Mutating a nanobody against a 2Fe-2S ferredoxin

The target is a 2Fe-2S ferredoxin from Betaproteobacteria: MTATPDALAASPSSKPAKPPTAVTVLPHPELCPVGVSFEARTGQKLVDALLEHGVAIEHACEKVCACATCHVHIREGLAGLPAADEDEEDQLDDAWGLDAQSRLSCCVKLNGTPLVVELPKYSKNHARE

The starting nanobody, numbered sequentially along its chain, is: QVQLVESGGGVVQTGDSLMLSCTVSGHLSSTYAMGWFRQTPRKQREFVAAILGIGGITIYGNSVKGRFTVSRDNAKNMVYLRMNSLKPEDTAVYFCAVQDLIRKSESHAGPEVYWGQGTQVTVSS

Co-folded model of the target and the binder:
């Protein structure tokens, strides 16, 4: 075994790879009835990681942090994330079922902090119907 | 074709323990989650417990947390539910479920979910 970086990692850059972010999604009757857990690339948006792993969360604003349809609750790991900025807080005010752990998944970037995510049963778009 | 067969149900007394088993057969993707649900005739199906991924992360419904334990045997492709301190409120048909994390449902948004036929658990007061 070598003491040097492993060339088999095939990193696309010369920088060390960021450790992945563990994400657990709690059971949701429509989107993932049993729940799901996965490891996702650190640095990507939470909404993208959810979509890539089969969790078809709403994102009416095309994932640009401009509306409340991608609302989630961060049940564990919230303290390890940067606080929501003013733009995110303004959009969250329109979210249905808002609580102290609410974030917009399109505004959250994975940073290696393990997250436990709960999906709301209703979104802003669903509530208008 | 994915088939799930539950076993281990029966009639027990309040305070007893019981273990349910579920055998999964057929063609599944390599990434799936397994869980237990229960239902009484007048209520919607209730989530009971799940075991997720290779890491074995477990999730429990609030009404069973601390009393029930879910586990799996990957070599036998089985999932178990150990139920301790049973109460009359636990009386239900228990269903095993497998959620295919790659194959999406053609009829609804979200992943394909396969269900067993169910096993009856009855807890006498």
């Amino acid at each position: 075994m070598t003491a040097t970086p492993d060339a088999l990692a095939a990193s696309p850059s010369s920088k060390p790879a960021k450790p992945p972010t563990a994400v657990t999604v709690l059971p949701h009757p429509e989107l993932c009835p049993v729940g799901v857990s996965f490891e996702a690339r650190t640095g990507q948006k939470l909404v993208d990681a959810l979509l890539e792993h089969g969790v078809a969360i709403e994102h009416a604003c095309e994932k640009v942090c401009a509306c409340a349809t991608c609302h989630v609750h961060i049940r564990e790991g919230l303290a390890g994330l940067p606080a929501a900025d003013e733009d995110e807080e303004d959009q969250l005010d329109d979210a249905w079922g808002l609580d102290a752990q609410s974030r917009l998944s399109c505004c959250v970037k994975l940073n290696g902090t393990p997250l436990v995510v709960e999906l709301p049963k209703y979104s802003k778009n669903h509530a208008r119907e | 074709q994915v088939q799930l067969v539950e076993s281990g149900g029966g009639v027990v007394q309040t305070g007893d323990s019981l273990m349910l088993s579920c055998t999964v057969s057929g063609h599944l993707s390599s990434t799936y989650a397994m869980g237990w649900f229960r239902q009484t005739p007048r209520k919607q199906r209730e989530f009971v417990a799940a075991i997720l991924g290779i890491g074995g992360i477990t999730i429990y419904g609030n009404s069973v947390k601390g009393r029930f334990t879910v586990s799996r045997d990957n070599a036998k492709n089985m999932v178990y539910l150990r139920m301790n301190s049973l109460k009359p409120e636990d009386t239900a048909v228990y269903f095993c479920a497998v959620q295919d994390l790659i194959r999406k449902s053609e009829s609804h948004a979200g992943p394909e979910v396969y269900w067993g036929q169910g096993t009856q658990v009855t807890v006498s007061s």

None of these binders has been made or tested, and all structures and binding effects are predictions.

What does Ala50Ile/Gly53Ala do to the starting design, our first reference? In the binder's CDR2, Ala50 rests against target Val34, and Gly53 grazes target Ser37. The pair is expected to reduce affinity sharply and is dropped. No reliable pose emerges, perhaps because one or both larger side chains lack room.

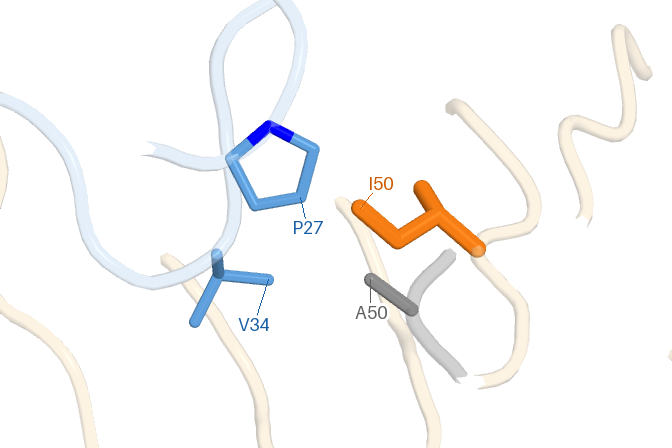
Binder mutation Ala50Ile, with the old side chain gray, the new one orange, and target Pro27 and Val34 blue. Here and below, any dashes link polar atoms that lie close in one sampled model; the description keeps to bonds found in a majority of the models.

How about Ile57Ser/Ile59Phe/Ala109Met? Ile57 brushes target Thr24 and Ser37, Ile59 lies on target Leu26 and Pro27, and Ala109 in CDR3 just reaches target Glu30. By the model, this variant is far less likely to bind, so the reference stands. It cannot be placed confidently, leaving no contacts to explain why.

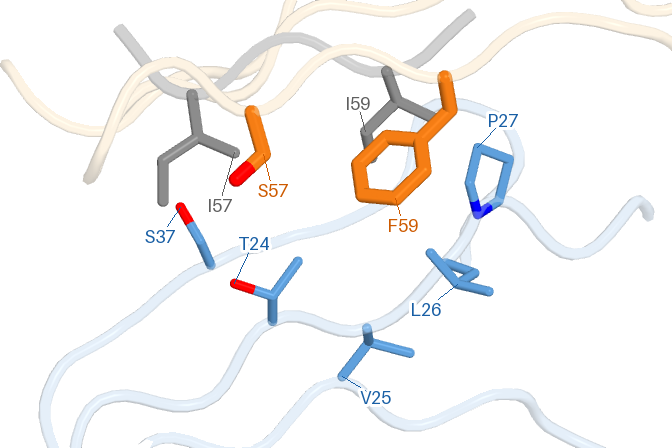
Ile59Phe and Ile57Ser beside target Thr24, Leu26, Pro27 and Ser37.

What follows from Leu101Ile/Pro111Leu in CDR3? Leu101 leans on target Val36, while Pro111 skims target Leu31, Cys32, Pro33 and Gly54. These mutations are expected to enhance affinity, and both enter the reference. Leu111 settles against target Cys32 and Gly54, Ile101 lightly meets target His53, and binder Arg103 gains a hydrogen bond to the backbone of target Glu52. Leucine's longer reach may firm up a loose contact, though neither mutation is tested alone.

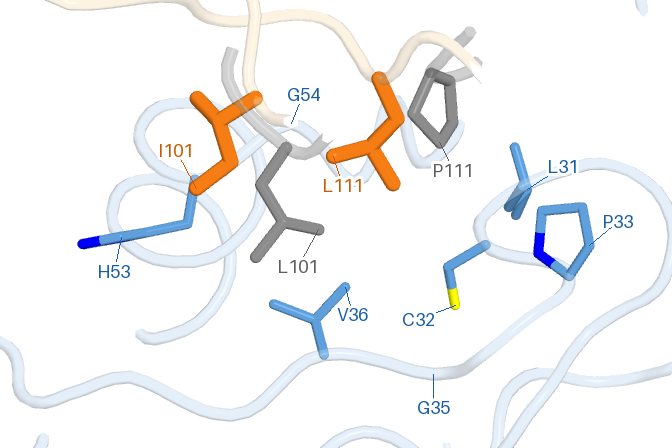
Pro111Leu and Leu101Ile with target Cys32, Val36, His53 and Gly54.

Where does Ala33Ser/Ile54Val/Ser107Gly take us? Ala33 in CDR1 grazes target Val34 and Gly35, Ile54 has no stable contact, and Ser107 brushes target Leu51 and Glu52. The model finds this design more likely to bind, and it becomes the reference. Ser33 keeps the light contacts and Gly107 has no steady partner, but Val54 packs against target Ser37 and Phe38, its backbone hydrogen-bonding to that serine. The shorter side chain plausibly lets CDR2 approach this target strand, although the mutations share the credit.

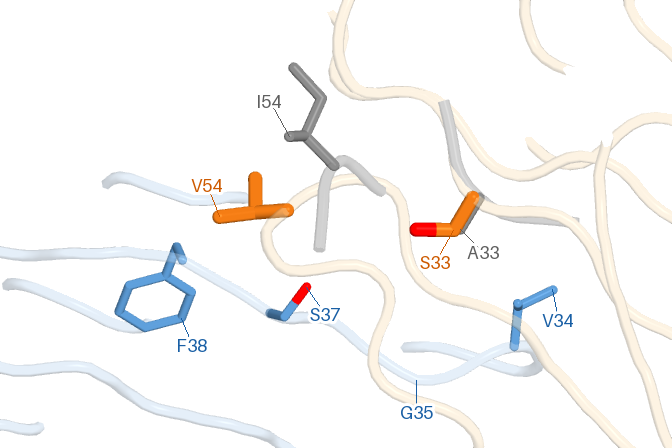
Ile54Val and Ala33Ser near target Val34, Gly35, Ser37 and Phe38.

What would you expect of Val54Tyr/Ile59Asn/Gly110Tyr? Val54 holds the strand contacts just described, Ile59 covers target Leu26 and Pro27, and Gly110 skims target Gly54. Predicted affinity hardly moves, and the reference stays. Tyr54 loses the backbone bond but spans target Ser37 to Glu39, while Asn59 and Tyr110 keep their predecessors' partners. Binder Ser33 bonds to the backbone of target Gly35, and binder Leu52 shifts toward target Thr24 and Leu26. Gains and losses may cancel.

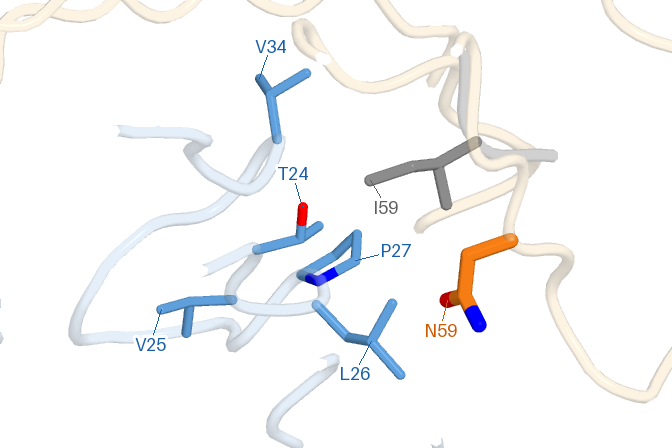
Ile59Asn alongside target Leu26 and Pro27.

How does Ile57Asn/Gln99Leu fare? Ile57 sits on target Thr24, while Gln99 in CDR3 contacts target Cys32 and Val34 and hydrogen-bonds to the backbone of target Val34 and Gly35. A large loss of affinity is expected, so neither mutation is kept. Asn57 bonds to target Thr24, but Leu99 offers only packing, and binder Arg103 loses its bond. A likely cause is that leucine cannot satisfy the polar backbone groups that glutamine's amide paired with.

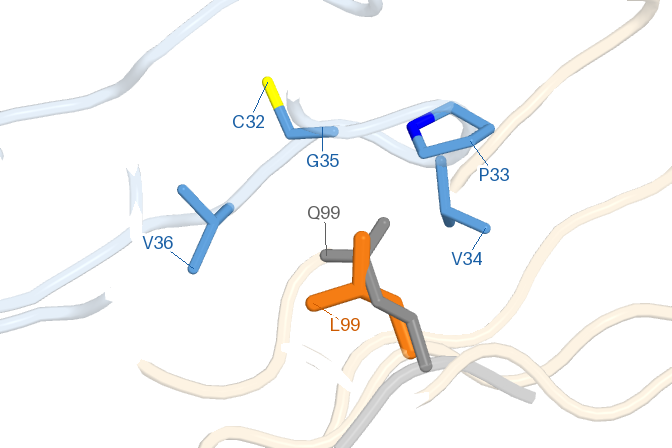
Gln99Leu against target Cys32, Val34, Gly35 and Val36.

What if we add rings with Ile57Tyr/Ile101His/Val113Phe? In the reference, these binder positions rest on target Thr24, His53 and Pro33, respectively. Binding becomes much less likely in the model, and the variant is set aside. Tyr57 stays on target Thr24, His101 moves to target Val36, Phe113 adds target Val34, and binder Arg103 loses its bond. The rings may displace the loops, but the contacts single out no culprit.

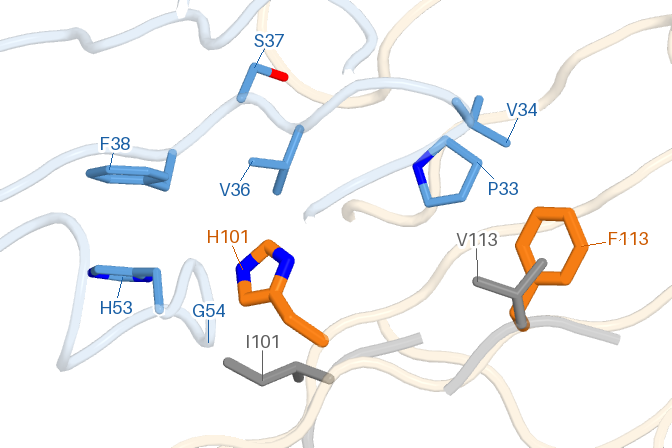
Ile101His and Val113Phe with target Pro33, Val34, Val36 and His53.

What about Ala50Phe/Leu52Lys/Leu111His? Ala50 meets target Val34, Leu52 lies along target Val34 to Ser37, and Leu111 covers target Cys32 and Gly54. This set is expected to reduce affinity greatly and is discarded. With no dependable pose, we can only suspect that bulk or charge suits the nonpolar surroundings of target Val34 poorly.

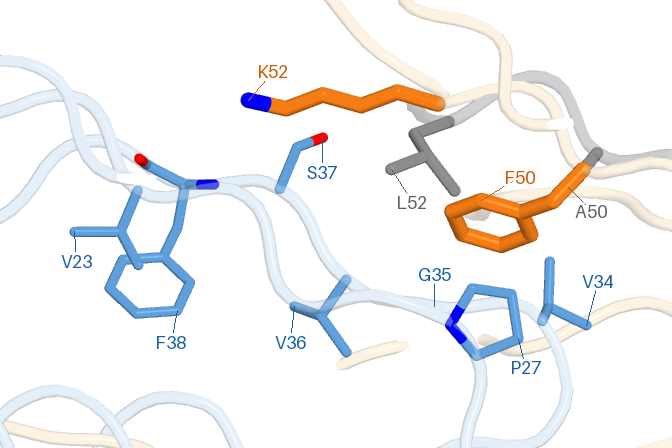
Leu52Lys and Ala50Phe, laid onto the reference pose, near target Val34 to Ser37.

Which way does Ser33Ile/Ile59Tyr/Val113Ile go? Ser33 brushes target Val34 and Gly35, Ile59 sits on target Leu26 and Pro27, and Val113 on target Pro33. The model makes binding far less likely, and the reference holds. Yet Ile33 packs along target Val34 to Ser37, Tyr59 hydrogen-bonds to target Glu118, and Ile113 adds target Val34. Meanwhile binder Leu52 loses target Val34, and binder Val54 loses target Ser37. The new contacts seem to displace more useful ones.

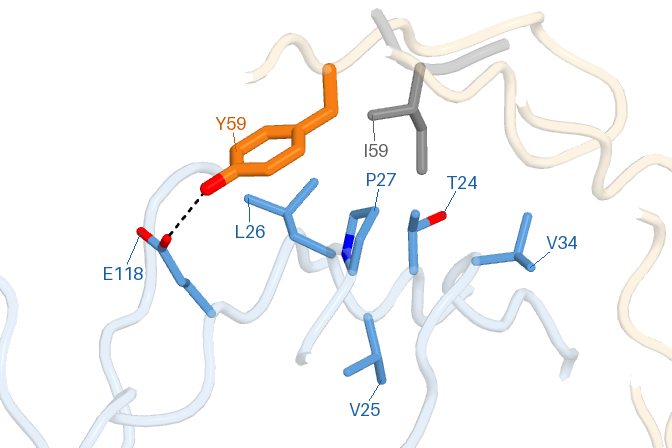
Ile59Tyr with target Leu26, Pro27 and Glu118.

What happens with Gly35Ser/Leu52Val/Leu111Asn? Binder Gly35 just reaches target Val34, Leu52 spans target Val34 to Ser37, and Leu111 meets target Cys32 and Gly54. Expected affinity falls steeply, and nothing is carried forward. Ser35 bonds to the target backbone at Val34, and Asn111 at Leu31 and Gly54. However, Val52 contacts target Thr24 instead of the old stretch, binder Ala50 leaves target Val34, and binder Val54 leaves target Ser37. The added hydrogen bonds apparently cannot repay those losses.

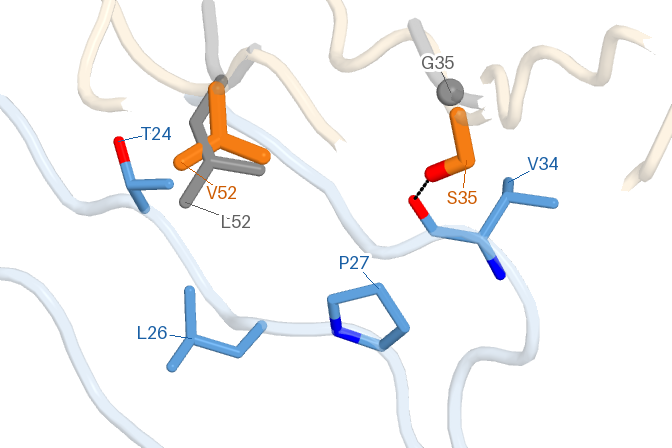
Leu52Val and Gly35Ser near target Thr24 and Val34, with the old binder laid onto the new pose.

Does Gly53Lys/Ile57Met/Val113Ile shift the balance? Gly53 grazes target Ser37, while Ile57 and Val113 rest on target Thr24 and Pro33. The mutations are expected to reduce affinity substantially and are left behind. Met57 and Ile113 keep the same partners, and Lys53 finds no stable one. The contacts explain little, though the loop may need glycine's flexibility.

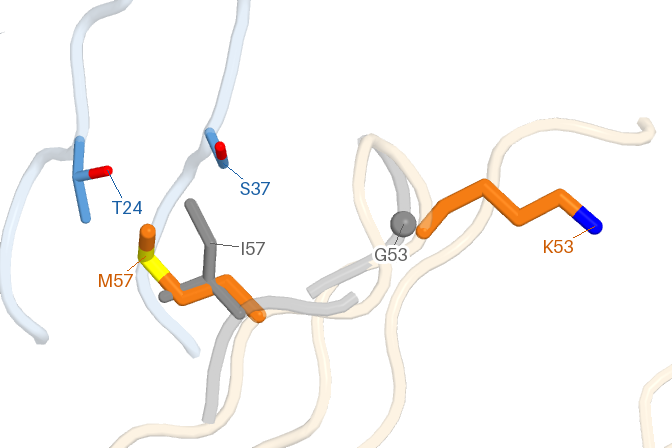
Ile57Met and Gly53Lys beside target Thr24 and Ser37.

And Gly35Val/Ile57Lys, where the glycine skims target Val34 and the isoleucine lies on target Thr24? By the model, this design is much less likely to bind, so we keep the reference. No trustworthy pose is found. A branched side chain at binder position 35 might occupy space that target Val34 needs, though the lysine could also contribute.

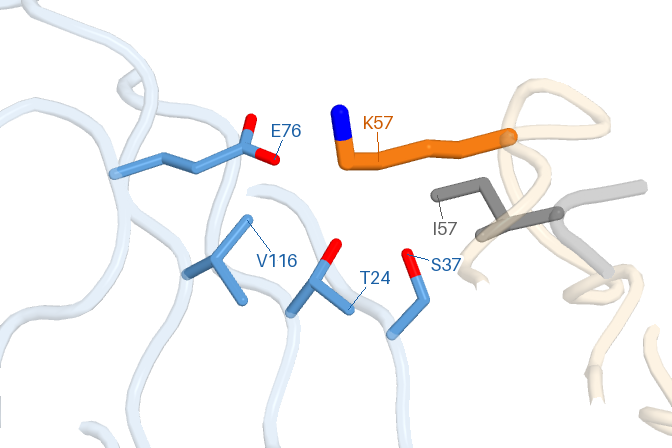
Ile57Lys with target Thr24, Ser37, Glu76 and Val116.

How would Gly35Lys/Ile57Val/Gly110Tyr compare? The two binder glycines lightly touch target Val34 and Gly54, respectively, and Ile57 meets target Thr24. Predicted affinity drops heavily, and the set is rejected. The model gives no convincing pose. Since Gly110Tyr appeared earlier in a neutral trial, suspicion falls more on a long, charged lysine beside target Val34.

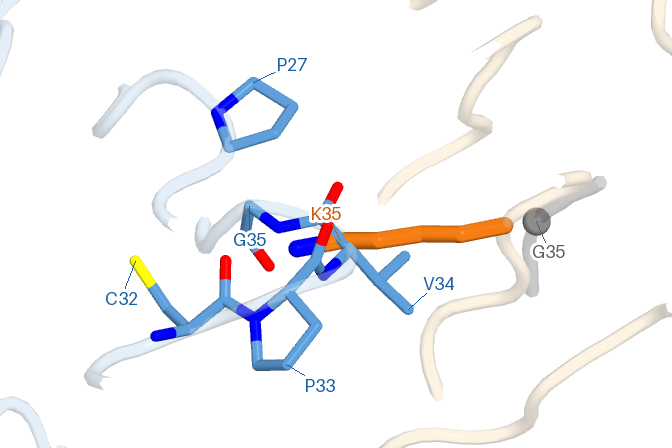
Gly35Lys, laid onto the reference pose, near target Pro33 and Val34.

What do the tyrosines of Met34Tyr/Ala109Tyr bring? Binder Met34 grazes target Val34, and Ala109 skims target Leu51 to Gly54, at the end of a helix. The variant is about as likely to bind, by the model, and the reference is unchanged. Tyr34 remains in faint contact, while Tyr109 packs against target Glu52 and binder Arg103 loses its bond there, possibly an even trade.

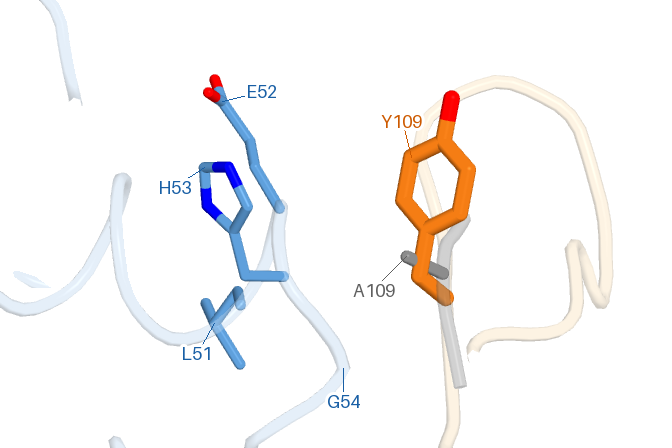
Ala109Tyr beside target Leu51, Glu52, His53 and Gly54.

What comes of Ile101Lys/Val113Ile, which replaces the binder residues resting on target His53 and Pro33? Affinity is expected to stay roughly level, so the reference remains. Both contacts survive, and Lys101 adds a hydrogen bond to target His53 as binder Arg103 loses its own to target Glu52. One polar contact may stand in for the other.

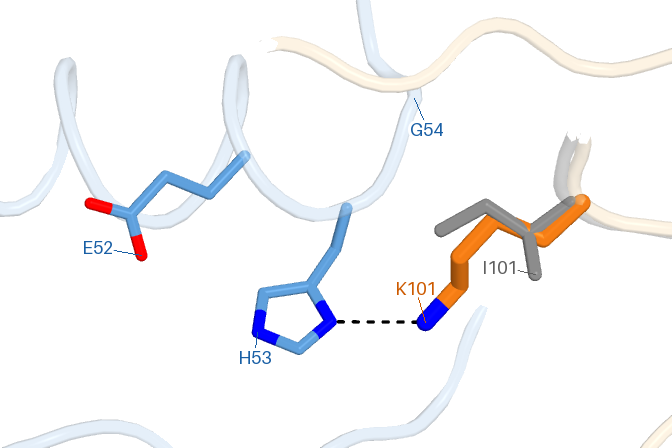
Ile101Lys with target Glu52, His53 and Gly54.

How does the interface respond to Gly35Asp/Gln99Asn/Gly110His? The binder glycines brush target Val34 and Gly54, and Gln99 bonds to the backbone of target Val34 and Gly35. The model rates binding far less likely, and the mutations are dropped. No pose is reliable, but asparagine may be too short for those bonds, and aspartate would be costly to bury beside a valine.

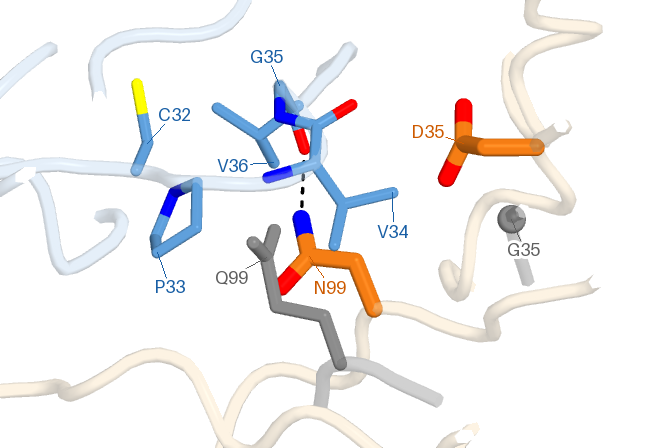
Gln99Asn and Gly35Asp near target Cys32 to Val36.

What is the effect of Ser33Trp/Leu52Phe? Ser33 lightly meets target Val34 and Gly35, and Leu52 follows target Val34 to Ser37. This pair is expected to reduce affinity severely and is not adopted. The binder cannot be positioned with confidence, perhaps because two aromatic side chains crowd the same stretch of target.

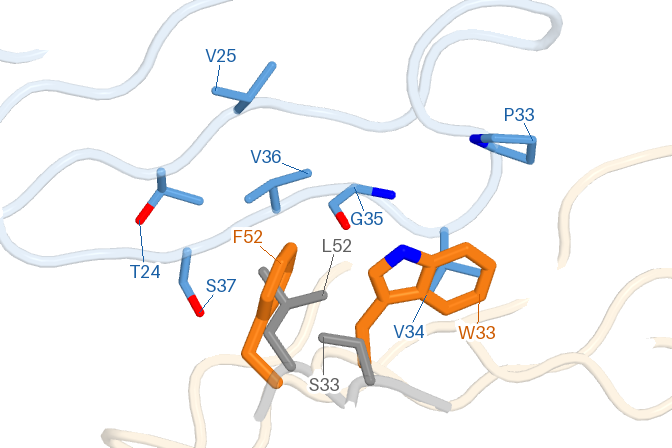
Leu52Phe and Ser33Trp, laid onto the reference pose, beside target Val34 to Ser37.

The best design carries Ala33Ser/Ile54Val/Leu101Ile/Ser107Gly/Pro111Leu, has a confidently modelled interface, and is predicted to be far more likely to bind than the start: QVQLVESGGGVVQTGDSLMLSCTVSGHLSSTYSMGWFRQTPRKQREFVAAILGVGGITIYGNSVKGRFTVSRDNAKNMVYLRMNSLKPEDTAVYFCAVQDIIRKSEGHAGLEVYWGQGTQVTVSS

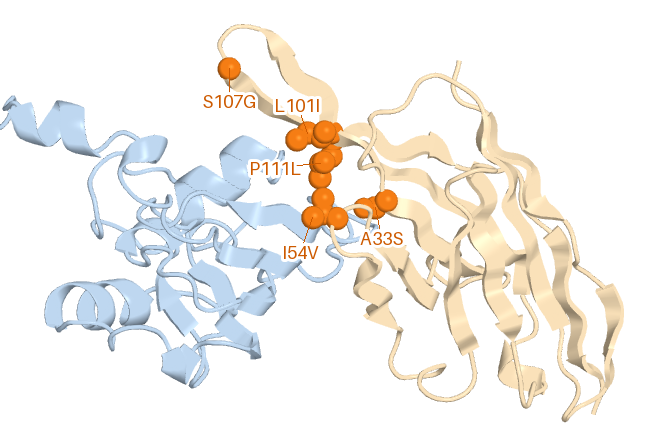
The whole final complex, with the target pale blue, the binder pale orange and the mutated side chains as orange spheres.

So what does this target want? The predictions favor a close, mostly nonpolar fit around its Cys32 to Gly35 loop, supplied by binder Phe37, Ala50, Leu52, Leu111 and Val113, with the amide of binder Gln99 bonding to the loop's backbone. Binder Val54 adds packing and a backbone bond at target Ser37, binder Ile57 covers target Thr24, and binder Phe47 and Ile59 meet target Pro27. Near the target helix, binder Ile101 and Arg103 contribute, but there is more latitude: designs with Lys101 or Tyr109 hold level without the arginine's bond.

The predictions disfavor designs that enlarge binder Gly35, Ala50 or Gly53, put bulk at binder position 33 or a ring at 59, or replace binder Leu52, Ile57 or Gln99. Because these mutations came in combinations, each warning is an inference. Overall, the model favors small residues where the target loop comes closest, aliphatic ones around them, and new contacts that leave the existing fit intact.